Researcher: The target is the bacterial Hiracin-JM79 immunity factor, and its site is a mostly helical surface together with the start of the chain. The binder is a 64-residue minibinder.

Target: MDFTKEEKLLNAISKVYNEATIDDYPDLKEKLFLYSKEISEGKSVGEVSMKLSSFLGRYILKHKFGLPKSLIELQEIVSKESQVYRGWASIGIWS

Starting binder: SAAYPAIKRLFASRDPEEAREIFERYLREMREAGLLDRNPGAIRRVRLVLAIVLAAREREKAEQ

Co-folded model of the target and the binder:
Amino acid sequence: MDFTKEEKLLNAISKVYNEATIDDYPDLKEKLFLYSKEISEGKSVGEVSMKLSSFLGRYILKHKFGLPKSLIELQEIVSKESQVYRGWASIGIWS
Amino acid sequence: SAAYPAIKRLFASRDPEEAREIFERYLREMREAGLLDRNPGAIRRVRLVLAIVLAAREREKAEQ
């Protein structure tokens, strides 16, 4: 059974939460919890992915080593979803 | 679907024991309604939320 976009994102977040190294990054934990709640309460996966991709991009640049390994998968998912969302927003602006 | 109320209660839970009870009640309600086999996606979503909330609440508890 294929996962929905919401489920894929929640699953990726849970993998990051399950790594012991997440305890060294309380601000990352706080953001991931916040965004998982937003997704689960019906906020657009695209909008949340855009915010999370922006945060993770800055966070990875700041913390070049020691980040949870599963964060790479999460970044890939949110980058893809944010690109799709930005494409829709651009179409909406011009239509 | 009963998934959204369960999800809201999970995020509002204060400790891991409360979160587990919310999930167990959700499963019990779904079983009693005959919906366990009909809504695998809803159950999966509630379980994913439980995993996140448990991790968050277990860590908070250990820090106390």
């Amino acid at each position: 059974m294929d996962f929905t976009k919401e489920e894929k994102l929640l699953n990726a977040i849970s993998k990051v939460y399950n790594e012991a190294t997440i305890d060294d990054y309380p601000d990352l934990k706080e953001k991931l919890f916040l965004y998982s709640k937003e997704i689960s309460e019906g906020k657009s996966v695209g909008e949340v992915s855009m915010k999370l991709s922006s945060f993770l991009g800055r966070y990875i640049l700041k913390h070049k080593f020691g980040l949870p390994k599963s964060l790479i998968e999460l970044q890939e998912i949110v980058s893809k979803e944010s690109q799709v969302y930005r494409g829709w927003a651009s179409i909406g602006i011009w239509s | 679907s009963a998934a959204y109320p369960a999800i809201k209660r999970l995020f509002a839970s204060r400790d891991p024991e409360e979160a587990r009870e919310i999930f167990e009640r959700y499963l019990r309600e779904m079983r009693e309604a005959g919906l366990l086999d009909r809504n695998p996606g809803a159950i999966r979503r509630v379980r994913l939320v439980l995993a996140i909330v448990l991790a968050a609440r277990e860590r908070e508890k250990a820090e106390q």

How do they meet?

Modeller: Mainly through binder helix 3, with help from helix 1. All structures and binding outcomes here are computed, not measured. Each design is compared with the reference, the best binder so far, which is initially the starting one.

Researcher: How would you categorise p.Phe11Asn with p.Ile52His?

Modeller: Affinity-reducing, by prediction. Binder Phe11, in helix 1, rests against target Phe33, Ser36, Lys37 and Ser40, while Ile52, in helix 3, meets target Ser14, Tyr17 and Phe33. The design has no reliable placement, so its new contacts are unknown. Polar replacements may suit this partly aromatic surface poorly.

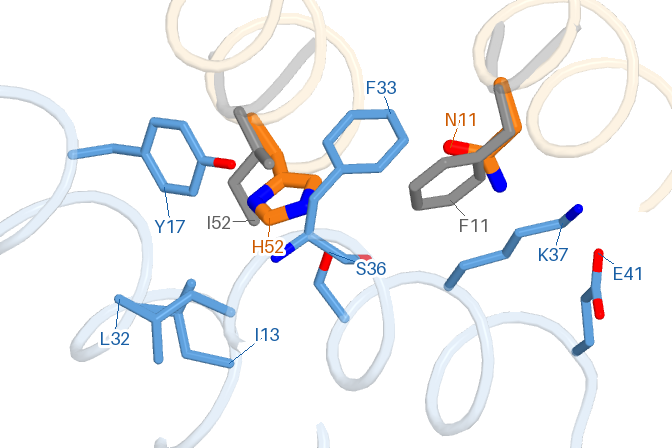
The p.Phe11Asn and p.Ile52His design laid onto the reference pose near target Tyr17, Phe33 and Lys37, with old side chains gray, new ones orange and target residues blue. Only one of the repeated predictions is pictured each time, with dashes for its possible hydrogen bonds; the text goes by what most predictions agree on, which may be fewer bonds.

Researcher: What happens to binding with p.Ala56Ser?

Modeller: It is predicted to deteriorate. Binder Ala56, in helix 3, touches target Phe33. No trustworthy pose emerges with serine, whose hydroxyl may be costly to bury against a ring.

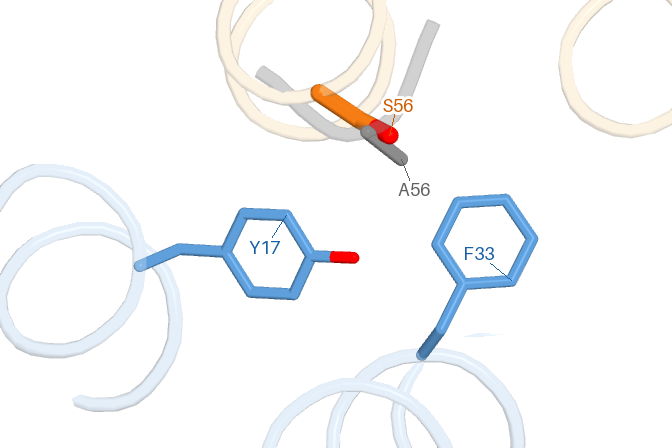
Mutation p.Ala56Ser beside target Tyr17 and Phe33.

Researcher: Is p.Phe11Met with p.Arg59Glu neutral?

Modeller: No, it's modelled as detrimental. Binder Arg59, late in helix 3, forms a salt bridge with target Asp23 and hydrogen bonds to the backbone of target Tyr17 and Glu19. Glutamate could repel that aspartate, but the new arrangement is uncertain and the binder also loses its Phe11 ring.

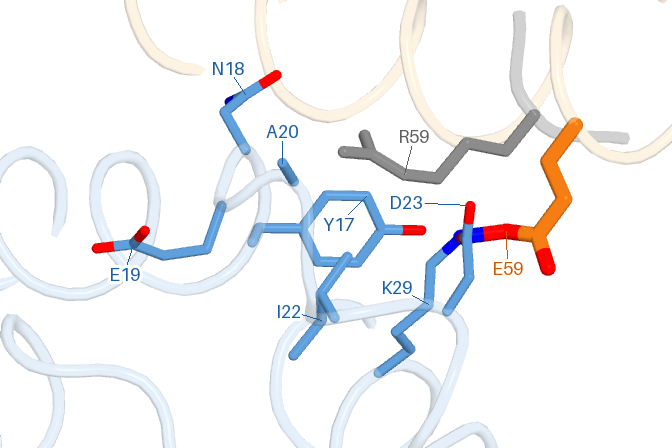
Mutation p.Arg59Glu near target Tyr17, Glu19 and Asp23.

Researcher: Which category fits p.Ala55Phe?

Modeller: Predicted affinity-reducing. Binder Ala55, in helix 3, lies against target Tyr17. A phenyl ring may not fit where a methyl does, though there is no dependable pose to confirm crowding.

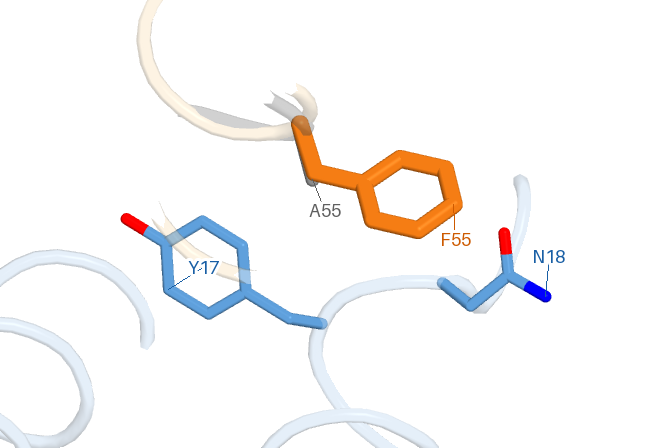
Mutation p.Ala55Phe beside target Tyr17 and Asn18.

Researcher: How does binding respond to p.Ala56Met with p.Arg59Met?

Modeller: It is expected to weaken. The first adds bulk beside target Phe33, and the second removes the charge that pairs with target Asp23. Either could matter, and the complex is unresolved.

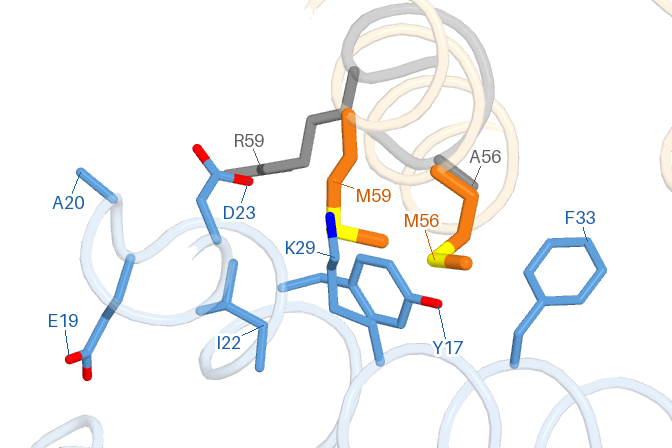
The p.Ala56Met and p.Arg59Met design laid onto the reference pose near target Tyr17, Asp23 and Phe33.

Researcher: Is p.Phe11Met neutral on its own?

Modeller: No, it's detrimental in the prediction. Methionine is hydrophobic, yet the binder no longer settles convincingly. The flat ring may fit against target Phe33 and Lys37 better than a flexible chain.

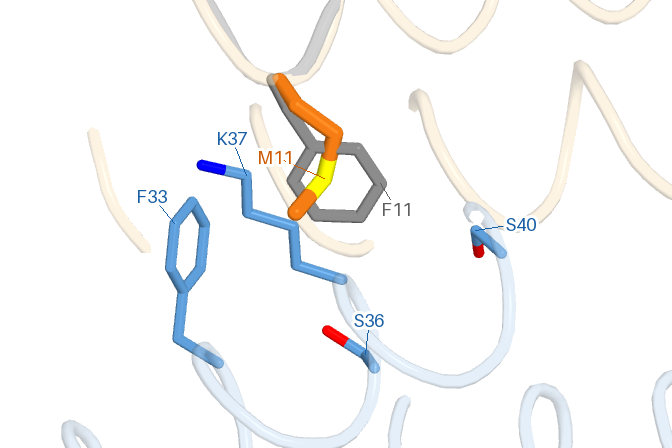
The p.Phe11Met design laid onto the reference pose beside target Phe33, Ser36, Lys37 and Ser40.

Researcher: Categorise p.Arg45Glu with p.Leu48Arg.

Modeller: Affinity-reducing, as computed. In binder helix 3, Arg45 makes a salt bridge with target Glu7, and Leu48 nestles against target Glu7, Leu10 and Asn11. The replacements cannot be placed reliably. Reversing one charge and putting another into a packed position could both hurt.

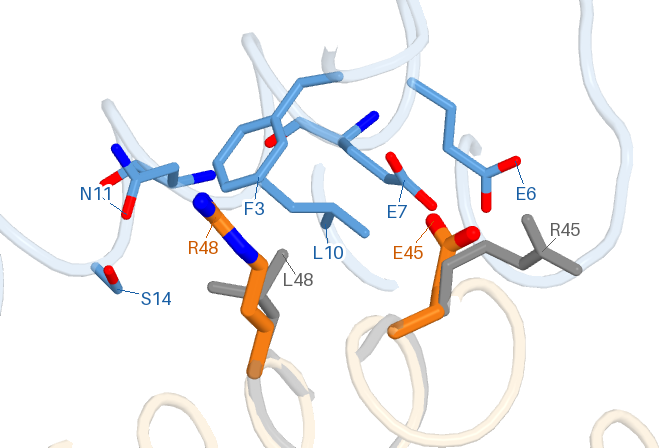
The p.Arg45Glu and p.Leu48Arg design laid onto the reference pose near target Glu7, Leu10 and Asn11.

Researcher: What happens when the binder carries p.Phe11Val?

Modeller: Predicted binding deteriorates. The geometry is uncertain, but valine is shorter and less favorable in helices, and may fail to cover the target patch from Phe33 to Ser40.

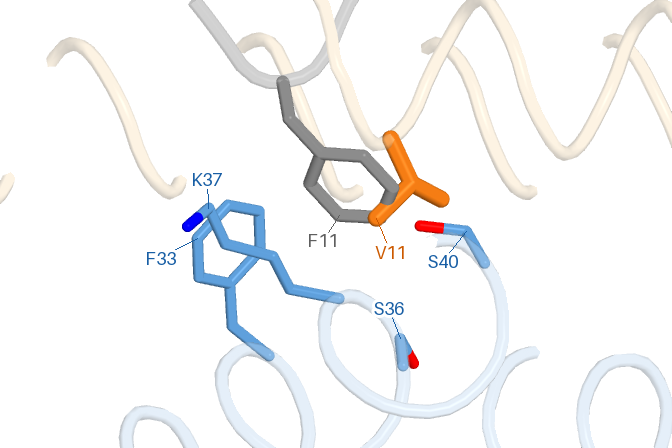
Mutation p.Phe11Val beside target Phe33, Ser36, Lys37 and Ser40.

Researcher: Is p.Leu48Tyr with p.Val53Met a neutral change?

Modeller: No, it's predicted to be strongly detrimental. Both enlarge helix 3 side chains: binder Leu48 sits against target Leu10 and its neighbours, while binder Val53 only grazes target Phe33. Crowding is plausible, but no credible pose shows it, and neither mutation is isolated.

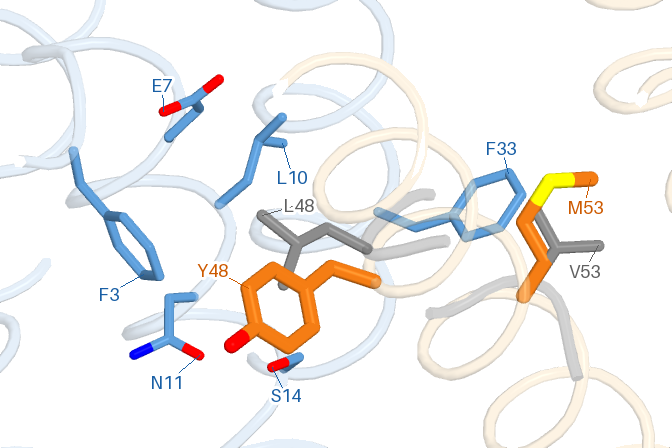
The p.Leu48Tyr and p.Val53Met design laid onto the reference pose near target Leu10, Asn11 and Phe33.

Researcher: Where does p.Phe11Met with p.Arg44Glu fall?

Modeller: It is modelled as affinity-reducing. Binder Arg44, in helix 3, contacts target Met1 and Phe3 and pairs with target Glu7, which glutamate could repel. However, the new contacts are unclear, and p.Phe11Met is already unfavorable alone.

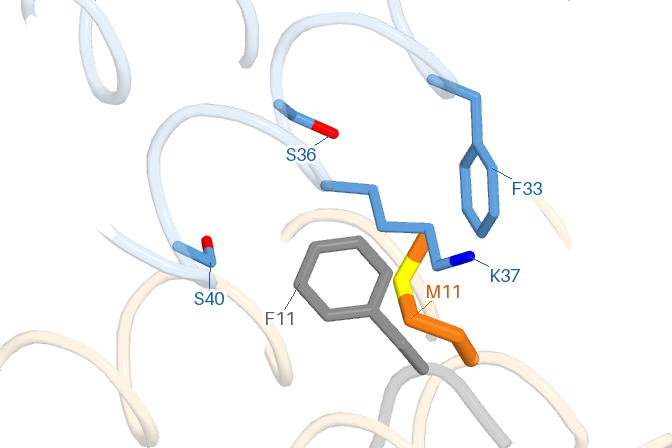
Mutation p.Phe11Met near target Phe33, Ser36, Lys37 and Ser40.

Researcher: What does p.Ile52Met do to binding?

Modeller: It is expected to weaken it. Branched isoleucine may fit among target Ser14, Tyr17 and Phe33 better than the more flexible methionine, whose position remains in doubt.

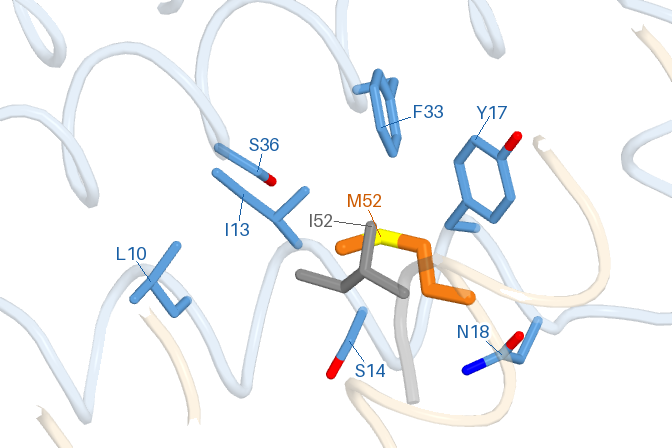
Mutation p.Ile52Met among target Ser14, Tyr17 and Phe33.

Researcher: Is p.Arg45Leu with p.Arg59Pro neutral?

Modeller: No, it's computed to be detrimental. Neither replacement can keep the salt bridges to target Glu7 and Asp23, and proline may disturb helix 3. These are inferences, since no convincing complex forms.

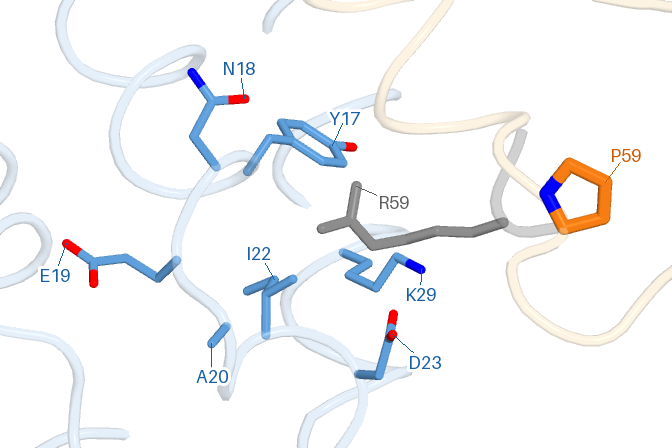
Mutation p.Arg59Pro near target Tyr17, Glu19 and Asp23.

Researcher: How would you classify p.Tyr4Leu with p.Ala51Gly?

Modeller: Affinity-enhancing, by prediction, and both carry forward into the new reference. In binder helix 1, Leu4 leans on target Glu41 as tyrosine does. In helix 3, Ala51 brushes target Ser14, whereas glycine has no lasting contact. Binder Ile7 gains packing with target Ser40, and binder Lys8 with target Glu41. Helix 1 may seat better, but neither mutation can take sole credit.

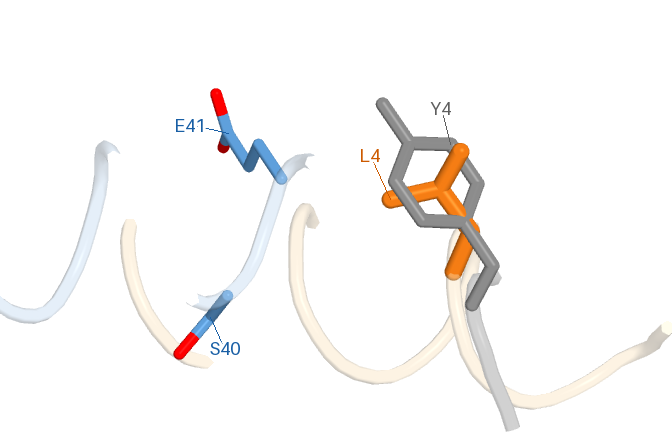
Mutation p.Tyr4Leu beside target Ser40 and Glu41.

Researcher: What happens to binding on adding p.Gly41Arg?

Modeller: It is predicted to improve, and this becomes the reference. Binder Gly41, early in helix 3, hardly reaches target Glu7. Arginine forms a salt bridge with it and lies against target Met1, so a long, positive side chain seems to suit this acidic spot.

Binder Arg44 also gains a hydrogen bond to the backbone of target Asp2, and binder Ile52 trades target Phe33 for Leu10. Binder Arg45 and Leu48 lose packing with target Glu7 and Leu10, respectively.

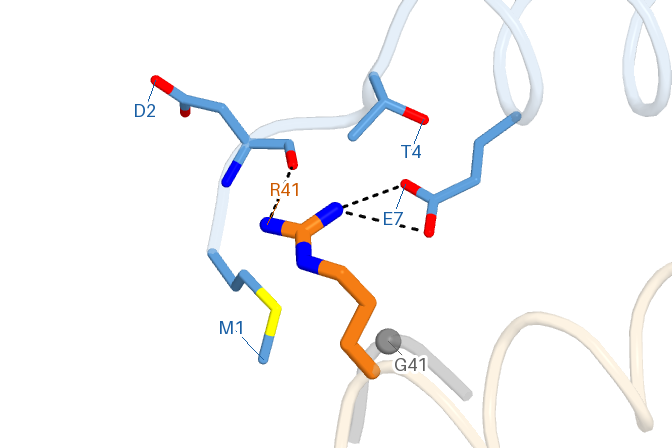
Mutation p.Gly41Arg near target Met1, Asp2, Thr4 and Glu7.

Researcher: Is p.Gly51Pro neutral?

Modeller: No, it's predicted to be strongly beneficial, and it joins the reference. Binder Gly51 at most skims target Ser14, whereas the Pro51 backbone hydrogen bonds to target Asn18. Proline often disrupts helices, but here its rigidity may orient the carbonyl to accept that bond.

Binder Arg41 adds packing with target Thr4 and Glu7, and binder Ile52 regains target Phe33. In exchange, binder Lys8 leaves target Glu41, and binder Phe11 loses target Ser36 and Ser40.

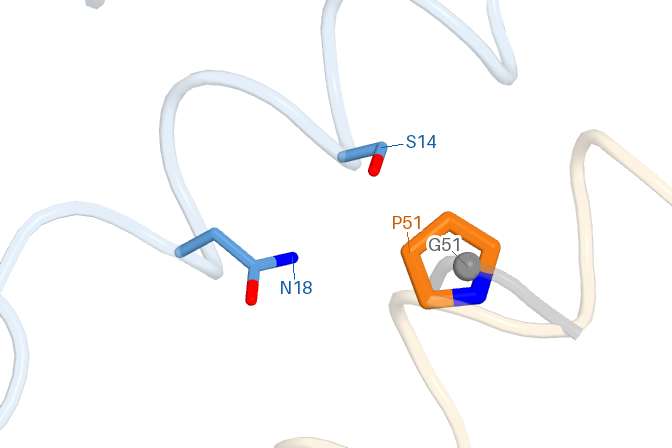
Mutation p.Gly51Pro beside target Ser14 and Asn18.

Researcher: Categorise p.Leu4Tyr with p.Arg41Gly.

Modeller: Strongly affinity-reducing, as modelled, so the reference stands. Either residue at binder position 4 touches target Glu41. Glycine, however, gives up arginine's salt bridge to target Glu7, its packing around target Met1 and Thr4, and its hydrogen bond to the target Asp2 backbone. Binder Pro40 and Arg44 also lose their hold on target Met1. This suggests position 41 matters, although the two reversions are not separated.

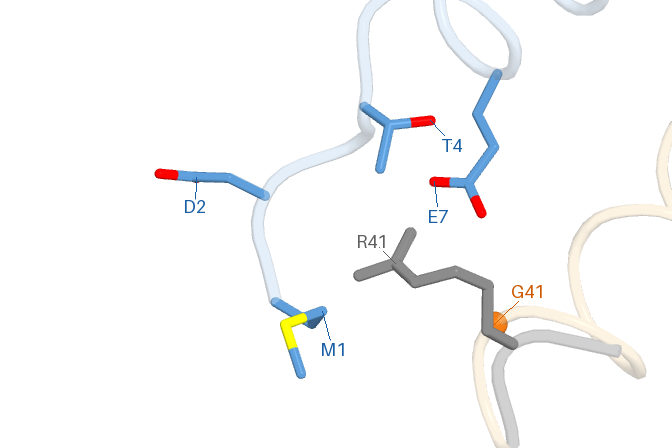
Mutation p.Arg41Gly near target Met1, Asp2, Thr4 and Glu7.

Researcher: Which design is best overall?

Modeller: The one carrying p.Tyr4Leu, p.Gly41Arg and p.Ala51Pro relative to the start. Its predicted binding is far better, and its interface is modelled with confidence.

Final binder: SAALPAIKRLFASRDPEEAREIFERYLREMREAGLLDRNPRAIRRVRLVLPIVLAAREREKAEQ

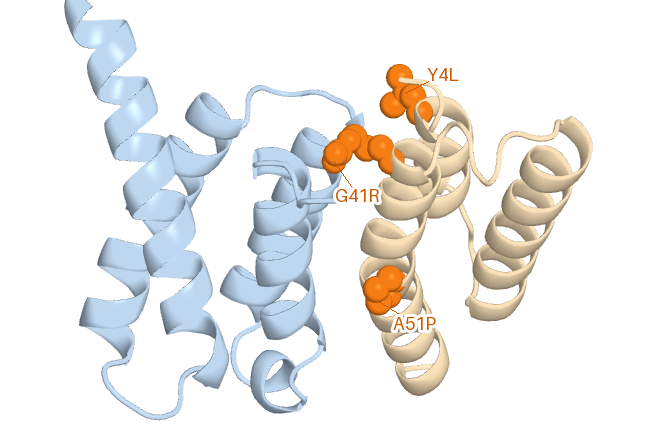
The final complex, with the target pale blue, the binder pale orange and side chains that differ from the start as orange spheres.

Researcher: What does this target want from a binder?

Modeller: The predictions favor positive charge at both ends of the helix 3 contact surface. Binder Arg41, Arg44 and Arg45 surround target Glu7, while binder Arg59 pairs with target Asp23, despite the like charge of target Lys29 nearby.

Between them, they favor closely fitted nonpolar side chains: binder Leu48 against target Glu7 and Asn11, and binder Ile52 with the small Ala55 and Ala56 over the target's Tyr17 and Phe33 patch. Binder Pro51 offers its backbone to target Asn18. In helix 1, they favor aromatic Phe11 against target Phe33 and Lys37, with binder Leu4 and Ile7 meeting target Glu41 and Ser40.

They disfavor replacing binder Phe11 or Ile52 even with methionine, adding a ring at position 55, or adding a hydroxyl at 56. Removing the arginines or enlarging Leu48 also looks unfavorable, though that evidence comes from paired mutations.